# Designing a minibinder for N-acyl homoserine lactonase

The target is N-acyl homoserine lactonase from Pseudomonadota.

Target sequence: MKTGQYLLVAMLALPAIGAAQAADTELWRLDCGSIKISDLSAFSDTLRYQGEERTLTDSCYLIRHDASYMLWDAGLPAALLGASQVGGGMKPSLATTIKDQLSRIGVAPEKIETIGISHNHFDHVGQATDFPQARLLIGKADLDGFRAEPPAFAVDPSLVSPWIDGKAPVEAVEGDKDVFGDGSVVMLSTPGHTHGSHSLLVRLASKGSVLLSGDTVHFEEQFDNNGVPPFNADRAQSLASMDRIQDMAKALNATLVVQHDANDIAKLPAFPASAN

Starting binder sequence: MRRRAFRAPDGRTVILLYESDDDDDVTNILLLLFLFFQPARYVGMDPRYLREAFEKDAPDYFSPEDDYYDDDDDAYYLTVRSKSGRRYLIIIR

Computed backbone of the complex, before any changes:
Amino acid sequence: MKTGQYLLVAMLALPAIGAAQAADTELWRLDCGSIKISDLSAFSDTLRYQGEERTLTDSCYLIRHDASYMLWDAGLPAALLGASQVGGGMKPSLATTIKDQLSRIGVAPEKIETIGISHNHFDHVGQATDFPQARLLIGKADLDGFRAEPPAFAVDPSLVSPWIDGKAPVEAVEGDKDVFGDGSVVMLSTPGHTHGSHSLLVRLASKGSVLLSGDTVHFEEQFDNNGVPPFNADRAQSLASMDRIQDMAKALNATLVVQHDANDIAKLPAFPASAN
Amino acid sequence: MRRRAFRAPDGRTVILLYESDDDDDVTNILLLLFLFFQPARYVGMDPRYLREAFEKDAPDYFSPEDDYYDDDDDAYYLTVRSKSGRRYLIIIR
């Protein structure tokens, strides 16, 4: 009779692997002004759009990432509130402020911990000083551009004086930046319109990825016409950056939102509704 | 004397000189200047039309006063007066 030996197998208690919780991310489109263009050919270095009238939206965005709030762009200056008397083929207007829109959804201005800026032009930083406690994220070349003598066209350093005077926290962004460290909100380097221009990728649980263009393009036709506004800092960079955000949007199945295009911003819920 | 400046798309330097600090006036003048120079890259802008732009586009806010072109400086000078009576000197060179 062969006696069988039973090997005692020690059962190792494996730790329970809990599901990782994705950050709770929410996106609002804000009304940060508009610019009526009487002749859209001003936006083409290939002389397209002759005599075409267009109203460009000046949109900015509120992002909630868990308990933190971030702005993307800061719109037209509050001095334009009501009616614009400045003209010459472009007519800016501002119907409401970022602060007033935040009040309508119960967000105190002091809750804004971060302002991401697509680029240093006056129509993207105009209300930044309403949030002087916020950390400013801006492309390094565009931060440096506030200190240039003289500044480039459309750059007014007084609109961001707390950050350039060292009274508020600023981060110069080189290349791409994962804003929260979890891939939910990513600044994408898209130079050309300005040397430090960025776009923003936002990953939402239900809507999926949203890509906010900044001024990589101003309206959808610019993707098709190989045309760049004559006032852009670099034509070759602009075309390369257009290709990048188009290809990324396709690869991610993202909703691409051209921030100045009224048809594109309509892809997001009208304020006060959010995307999630 | 306070000073703001920017590089226009056609390579000119635009300078705003003023004595009193009024953020609304300076902001509005800079916005008008940005919009005036926005198409300038390919054809240039005759700076003398800037006077007309103030008369046409901002008559309730700014009144253009003296203007002249200095051949030695190759520069255009325009003074505007705000509704409150403040004066702002614009130099385009």

All structures and outcomes here are computed predictions, unverified by measurement.

## The first strand, its loop and the first helix

Q: Step 1. With the substitutions P9->F/A58->K, would the binder be predicted to hold the target more firmly?

A: No, far less firmly. Binder P9 rests against target F153, while binder A58 has no lasting contact. The variant cannot be placed reliably on the target. Losing a rigid proline may unsettle the loop, but neither substitution is tested alone. The starting design remains the reference, the best design so far, on which each step builds.

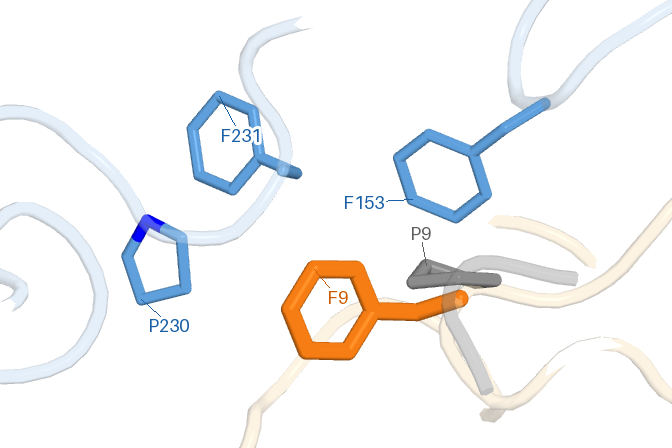
P9->F near target F153, P230 and F231, with the old side chain gray, the new one orange and target residues blue. Throughout, dashed lines are the polar contacts of just the one model drawn; the description keeps to bonds found in a majority of the models.

Q: Step 2. Is the F37->M variant a stronger binder?

A: Yes, it is predicted to be stronger and becomes the reference. At this position in the first helix, both the ring and the more flexible methionine only graze target F153, so the contacts do not explain the gain.

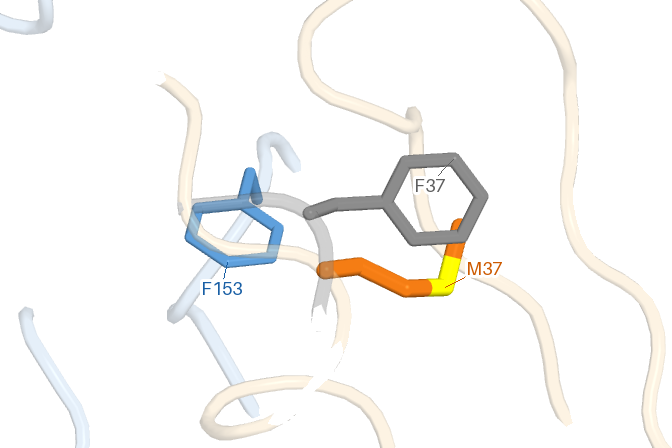
F37->M beside target F153.

Q: Step 3. Could L30->K/L31->Q boost binding?

A: No, predicted binding falls sharply, and the reference stands. Binder L31 nestles against target P77, L80 and F122, while binder L30 just brushes target D156. No dependable bound structure emerges. A polar glutamine plausibly suits that hydrophobic patch poorly, though the lysine may also contribute.

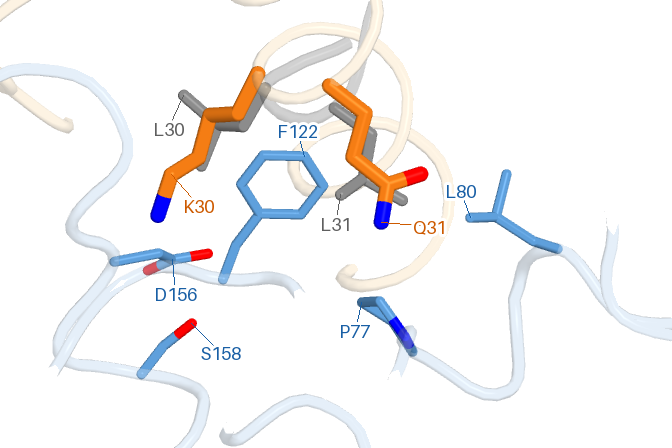
L30->K/L31->Q overlaid on the earlier pose, near target P77, L80, F122 and D156.

Q: Step 4. Does R4->M/R7->Q/L35->Y show enhanced affinity over the reference?

A: No, computed affinity is greatly diminished, and the variant is dropped. In the first strand, binder R4 forms a salt bridge with target D156 and a hydrogen bond to target S158, and binder R7 pairs its backbone with target P151 and F153. Binder L35 lies against target M90 and P92. Methionine cannot keep the salt bridge and tyrosine may crowd its site, but the variant's placement is too uncertain to confirm either cause.

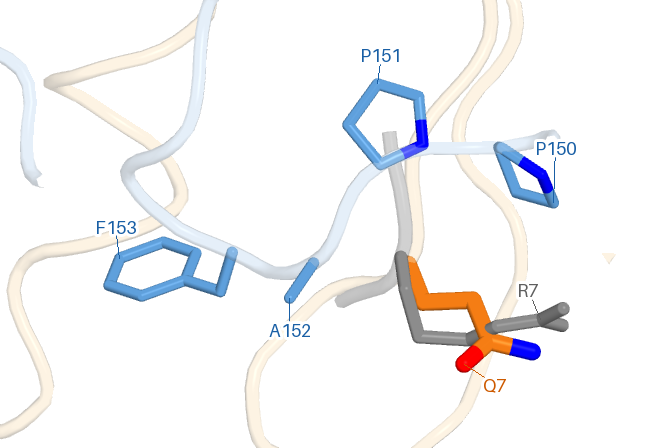
R7->Q overlaid on the earlier pose, beside target P150 to F153.

## The helices and the target's glycine-rich loop

Q: Step 5. Relative to the reference, is Q38->I/D57->Y/D66->S a tighter or a looser binder?

A: Looser, by prediction, so it is not kept. Binder I38 retains target F153 but loses target M90. In the second helix, binder D57 hydrogen-bonds to the backbone of target G87 and G88, whereas tyrosine merely leans on the latter. Binder position 66 stays out of contact. The lost bonds may matter most, outweighing a new contact between binder Y42 and target D45.

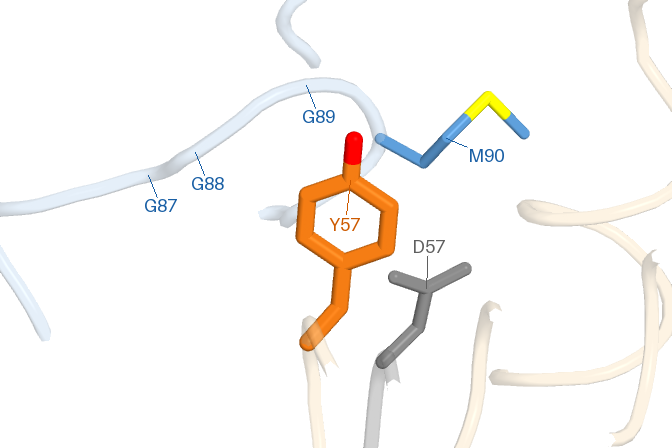
D57->Y beside target G87 to M90.

Q: Step 6. How would you describe the impact of L31->N/D60->L on binding?

A: Negative, as modelled, leaving the reference unchanged. The small, polar binder N31 keeps target F122 but gives up target P77 and L80. Binder position 60 loses target Q85, although binder Y61 picks up target A83. Together with step 3, this suggests that position 31 needs a hydrophobic side chain.

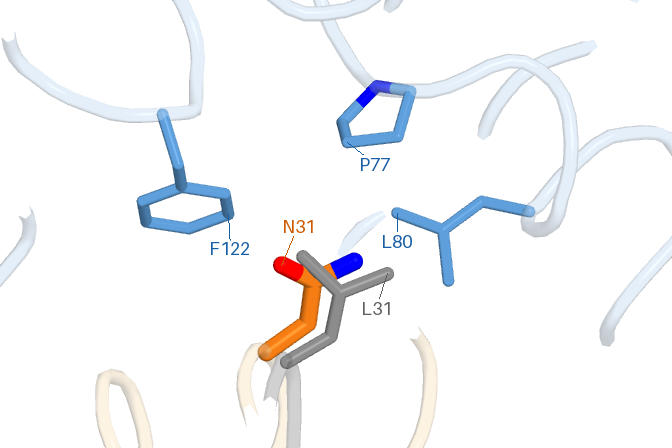
L31->N among target P77, L80 and F122.

Q: Step 7. With P39->E/Y42->Q, would the binder hold the target more firmly?

A: Yes, a firmer hold is predicted, and both substitutions carry forward. Neither original residue has a stable contact. Binder E39 now hydrogen-bonds to the backbone of target G89 and M90, and binder Q42 skims target D39. Binder D24 and T27 also gain target A79 and P77, respectively. A carboxylate suits the accessible backbone of a glycine-rich loop, and removing proline may steady the helix, but the substitutions' shares are unknown.

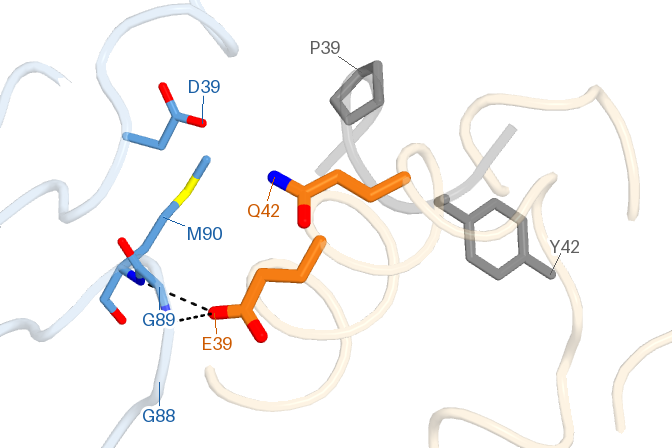
P39->E/Y42->Q near target D39 and G88 to M90, with the old binder overlaid on the new pose.

Q: Step 8. Is the N28->I/Q38->M variant a stronger binder?

A: Yes, it is computed to be stronger and takes over as the reference. Binder I28 settles against target A79 and L80, which asparagine hardly reaches. Binder M38 adds target F43 and F153 to glutamine's contacts with target M90 and F231. Both substitutions replace an amide with a nonpolar group facing a nonpolar surface, so either could help.

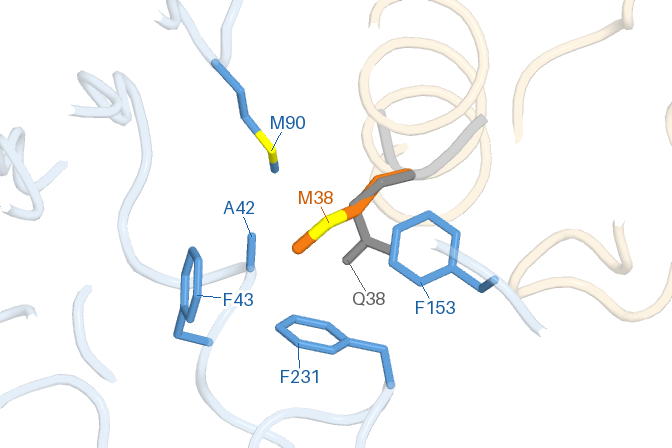
Q38->M among target F43, M90, F153 and F231.

## The strand pairing and the hydrophobic helix face

Q: Step 9. Could F6->E/E39->D boost binding?

A: No, a large reduction is expected, and neither is kept. Binder E6 loses the ring's light contacts with target A152 and F153. Nearby, binder R7 loses both backbone bonds, and binder R4 its bond to target S158. Binder D39, one carbon shorter than glutamate, no longer bonds to target G89 and M90. Two anchors thus appear to be disturbed at once.

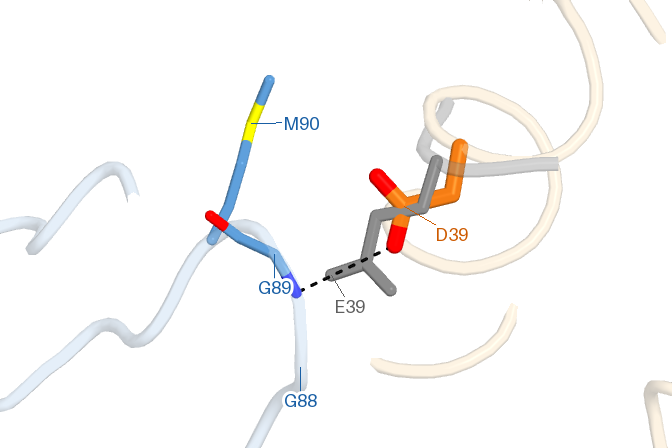
E39->D beside target G88, G89 and M90.

Q: Step 10. Does M38->I show enhanced affinity over the reference?

A: No, predicted affinity is comparable, so methionine stays. Binder I38 loses target F43 but retains target M90, F153 and F231, and binder L35 gains target F122. The site seems to accept either hydrophobic shape. This hints that I38 is not the problem in step 5, although the surrounding sequence differs.

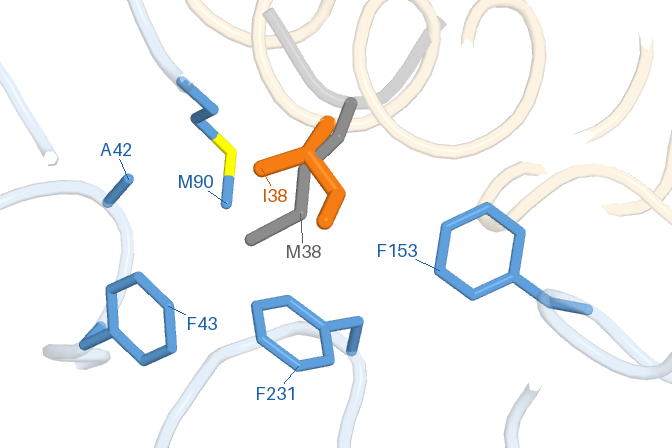
M38->I among target F43, M90, F153 and F231.

Q: Step 11. Is F6->Y/R7->Q tighter or looser than the reference?

A: Looser in the prediction, and it is set aside. Binder Y6 makes only glancing contacts, no longer including target F153. Binder Q7 keeps the backbone bond to target P151 but loses the one to target F153, along with arginine's packing against target P150. Side chains apparently influence backbone pairing, though either substitution could be responsible.

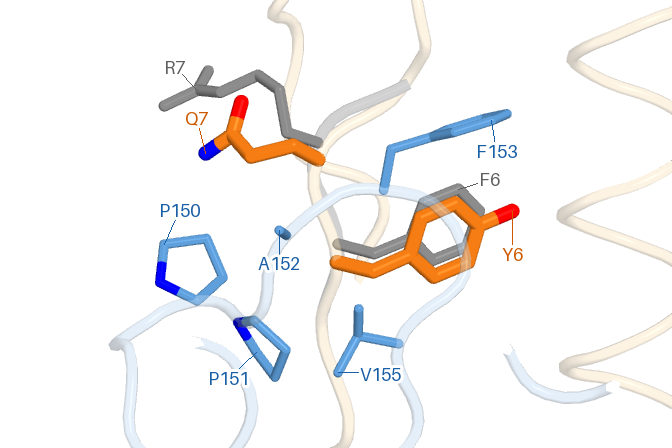
F6->Y/R7->Q near target P150 to F153 and V155.

Q: Step 12. What impact does F6->L/T27->P/L32->Y have on binding?

A: A strongly negative one is predicted, so the reference holds. Binder L6 has no persistent contact, and binder R7 loses its bond to target F153. Binder T27 sits against target P77 and A79, while proline only brushes the former and may distort the helix. Binder Y32 keeps target V86 and adds target G87, evidently without compensating.

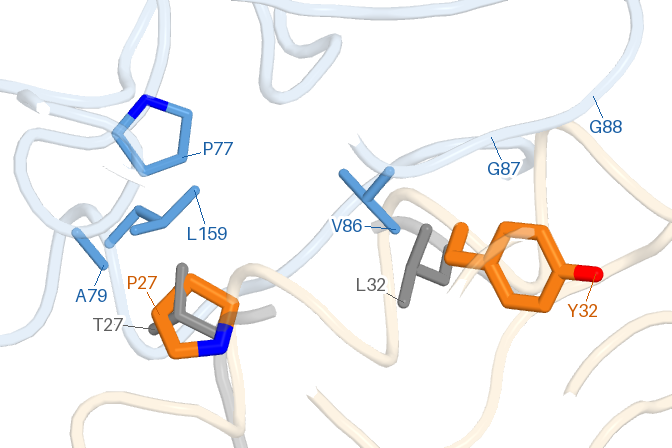
T27->P/L32->Y near target P77, A79, V86 and G87.

Q: Step 13. With L31->I/E55->K/R86->E, would the binder hold on more firmly?

A: Yes, more firmly as modelled, and all three enter the reference. Binder I31 preserves hydrophobic contact with target P77, L80 and F122 but loses target P92. Binder positions 55 and 86 reverse charge without engaging the target. Elsewhere, binder R7 gains target A152 and binder T13 gains target P150, while binder F34 loses target V155. These mixed shifts do not single out a cause.

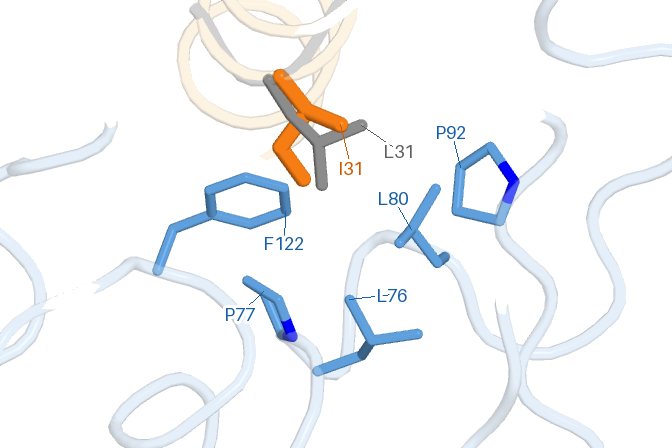
L31->I among target P77, L80, P92 and F122.

## The rim of the interface

Q: Step 14. Is the A5->S/S63->T variant a stronger binder?

A: No, it is predicted to bind about as well and is not adopted. Alanine and serine at binder position 5 both graze target P150 and P151, and binder position 63 makes no regular contact either way.

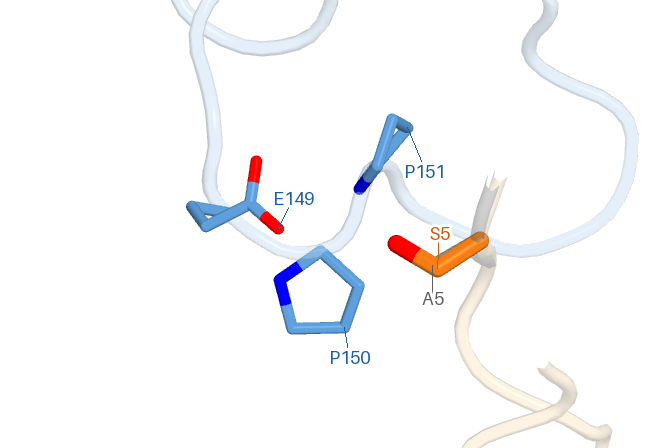
A5->S near target E149, P150 and P151.

Q: Step 15. Could A5->S alone boost binding?

A: No, computed binding stays level, and alanine remains. The added hydroxyl finds no hydrogen-bond partner on the target. As in step 14, binder F34 regains target V155 with no evident benefit.

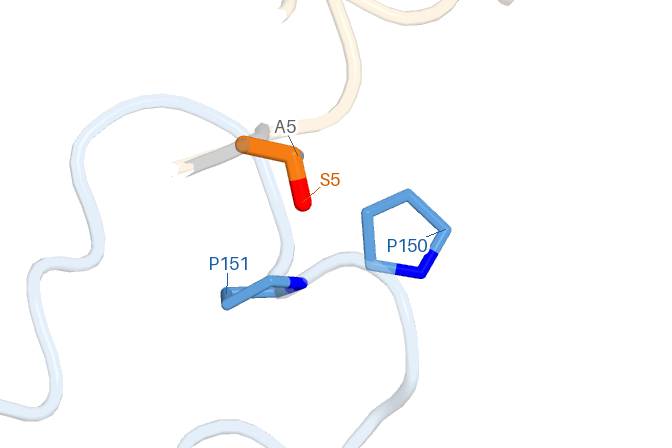
A5->S beside target P150 and P151.

Q: Step 16. Does A5->S/I29->A show enhanced affinity over the reference?

A: No, expected affinity is comparable, and the reference is retained. Serine behaves as before. Binder position 29 lies in the first helix but does not engage the target, which probably explains why trimming it is tolerated.

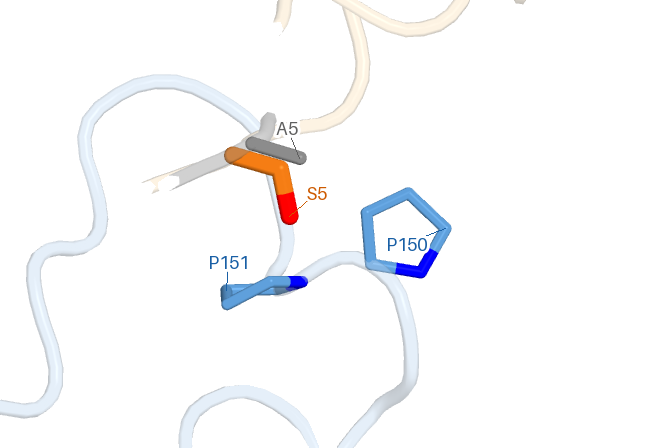
A5->S next to target P150 and P151.

Q: Step 17. Is P9->K/D24->F tighter or looser than the reference?

A: It is predicted to be looser and is discarded. Binder K9 trades proline's packing against target F153 for a hydrogen bond to the backbone of target N232. Binder F24 contacts target A79, as aspartate does. Binder R7 and T13 both lose target P150, suggesting, in line with step 1, that proline helps position the neighbouring strands.

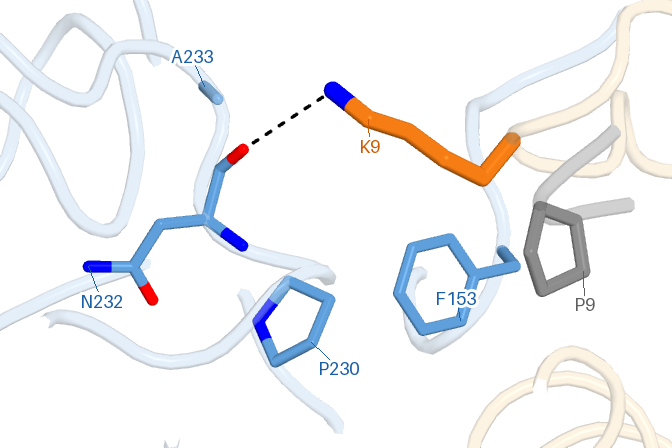
P9->K near target F153, P230 and N232.

## What the target wants from a binder

The best design comes from step 13 and is predicted to bind far better than the start. It carries N28->I/L31->I/F37->M/Q38->M/P39->E/Y42->Q/E55->K/R86->E.

Final binder sequence: MRRRAFRAPDGRTVILLYESDDDDDVTIILILLFLFMMEARQVGMDPRYLREAFKKDAPDYFSPEDDYYDDDDDAYYLTVRSKSGERYLIIIR

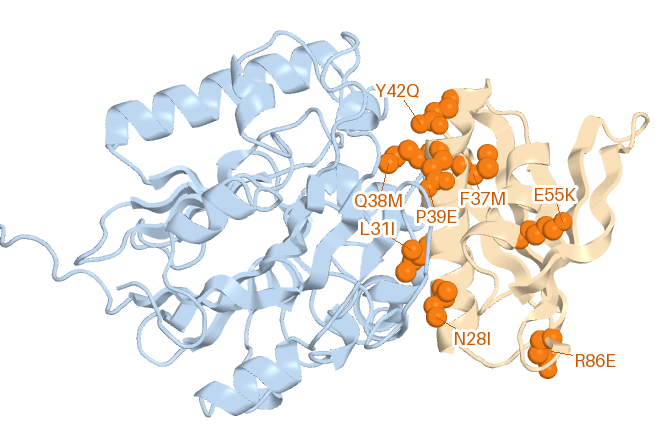
The final complex, with the target pale blue, the binder pale orange and side chains that differ from the start as orange spheres.

The predictions favor a hydrophobic face on the binder's first helix. Binder I28 meets target A79, binder I31 covers target P77, L80 and F122, and methionine or isoleucine at binder position 38 meets target M90, F153 and F231. Binder L32, F34 and L35 complete that face, and methionine is preferred to phenylalanine at binder position 37.

They also favor polar anchors around it. Binder E39 and D57 bond to the backbone of the target's glycine-rich loop, binder R4 pairs with target D156, and the backbone of binder R7 bonds to target P151 and F153, with binder F6 and P9 against the latter's ring.

The changes to avoid, all inferred from combined substitutions, are polar residues at binder position 31, a shorter acid at 39, a bulky ring at 57, proline at 27, and replacements of binder R4, F6, R7 or P9.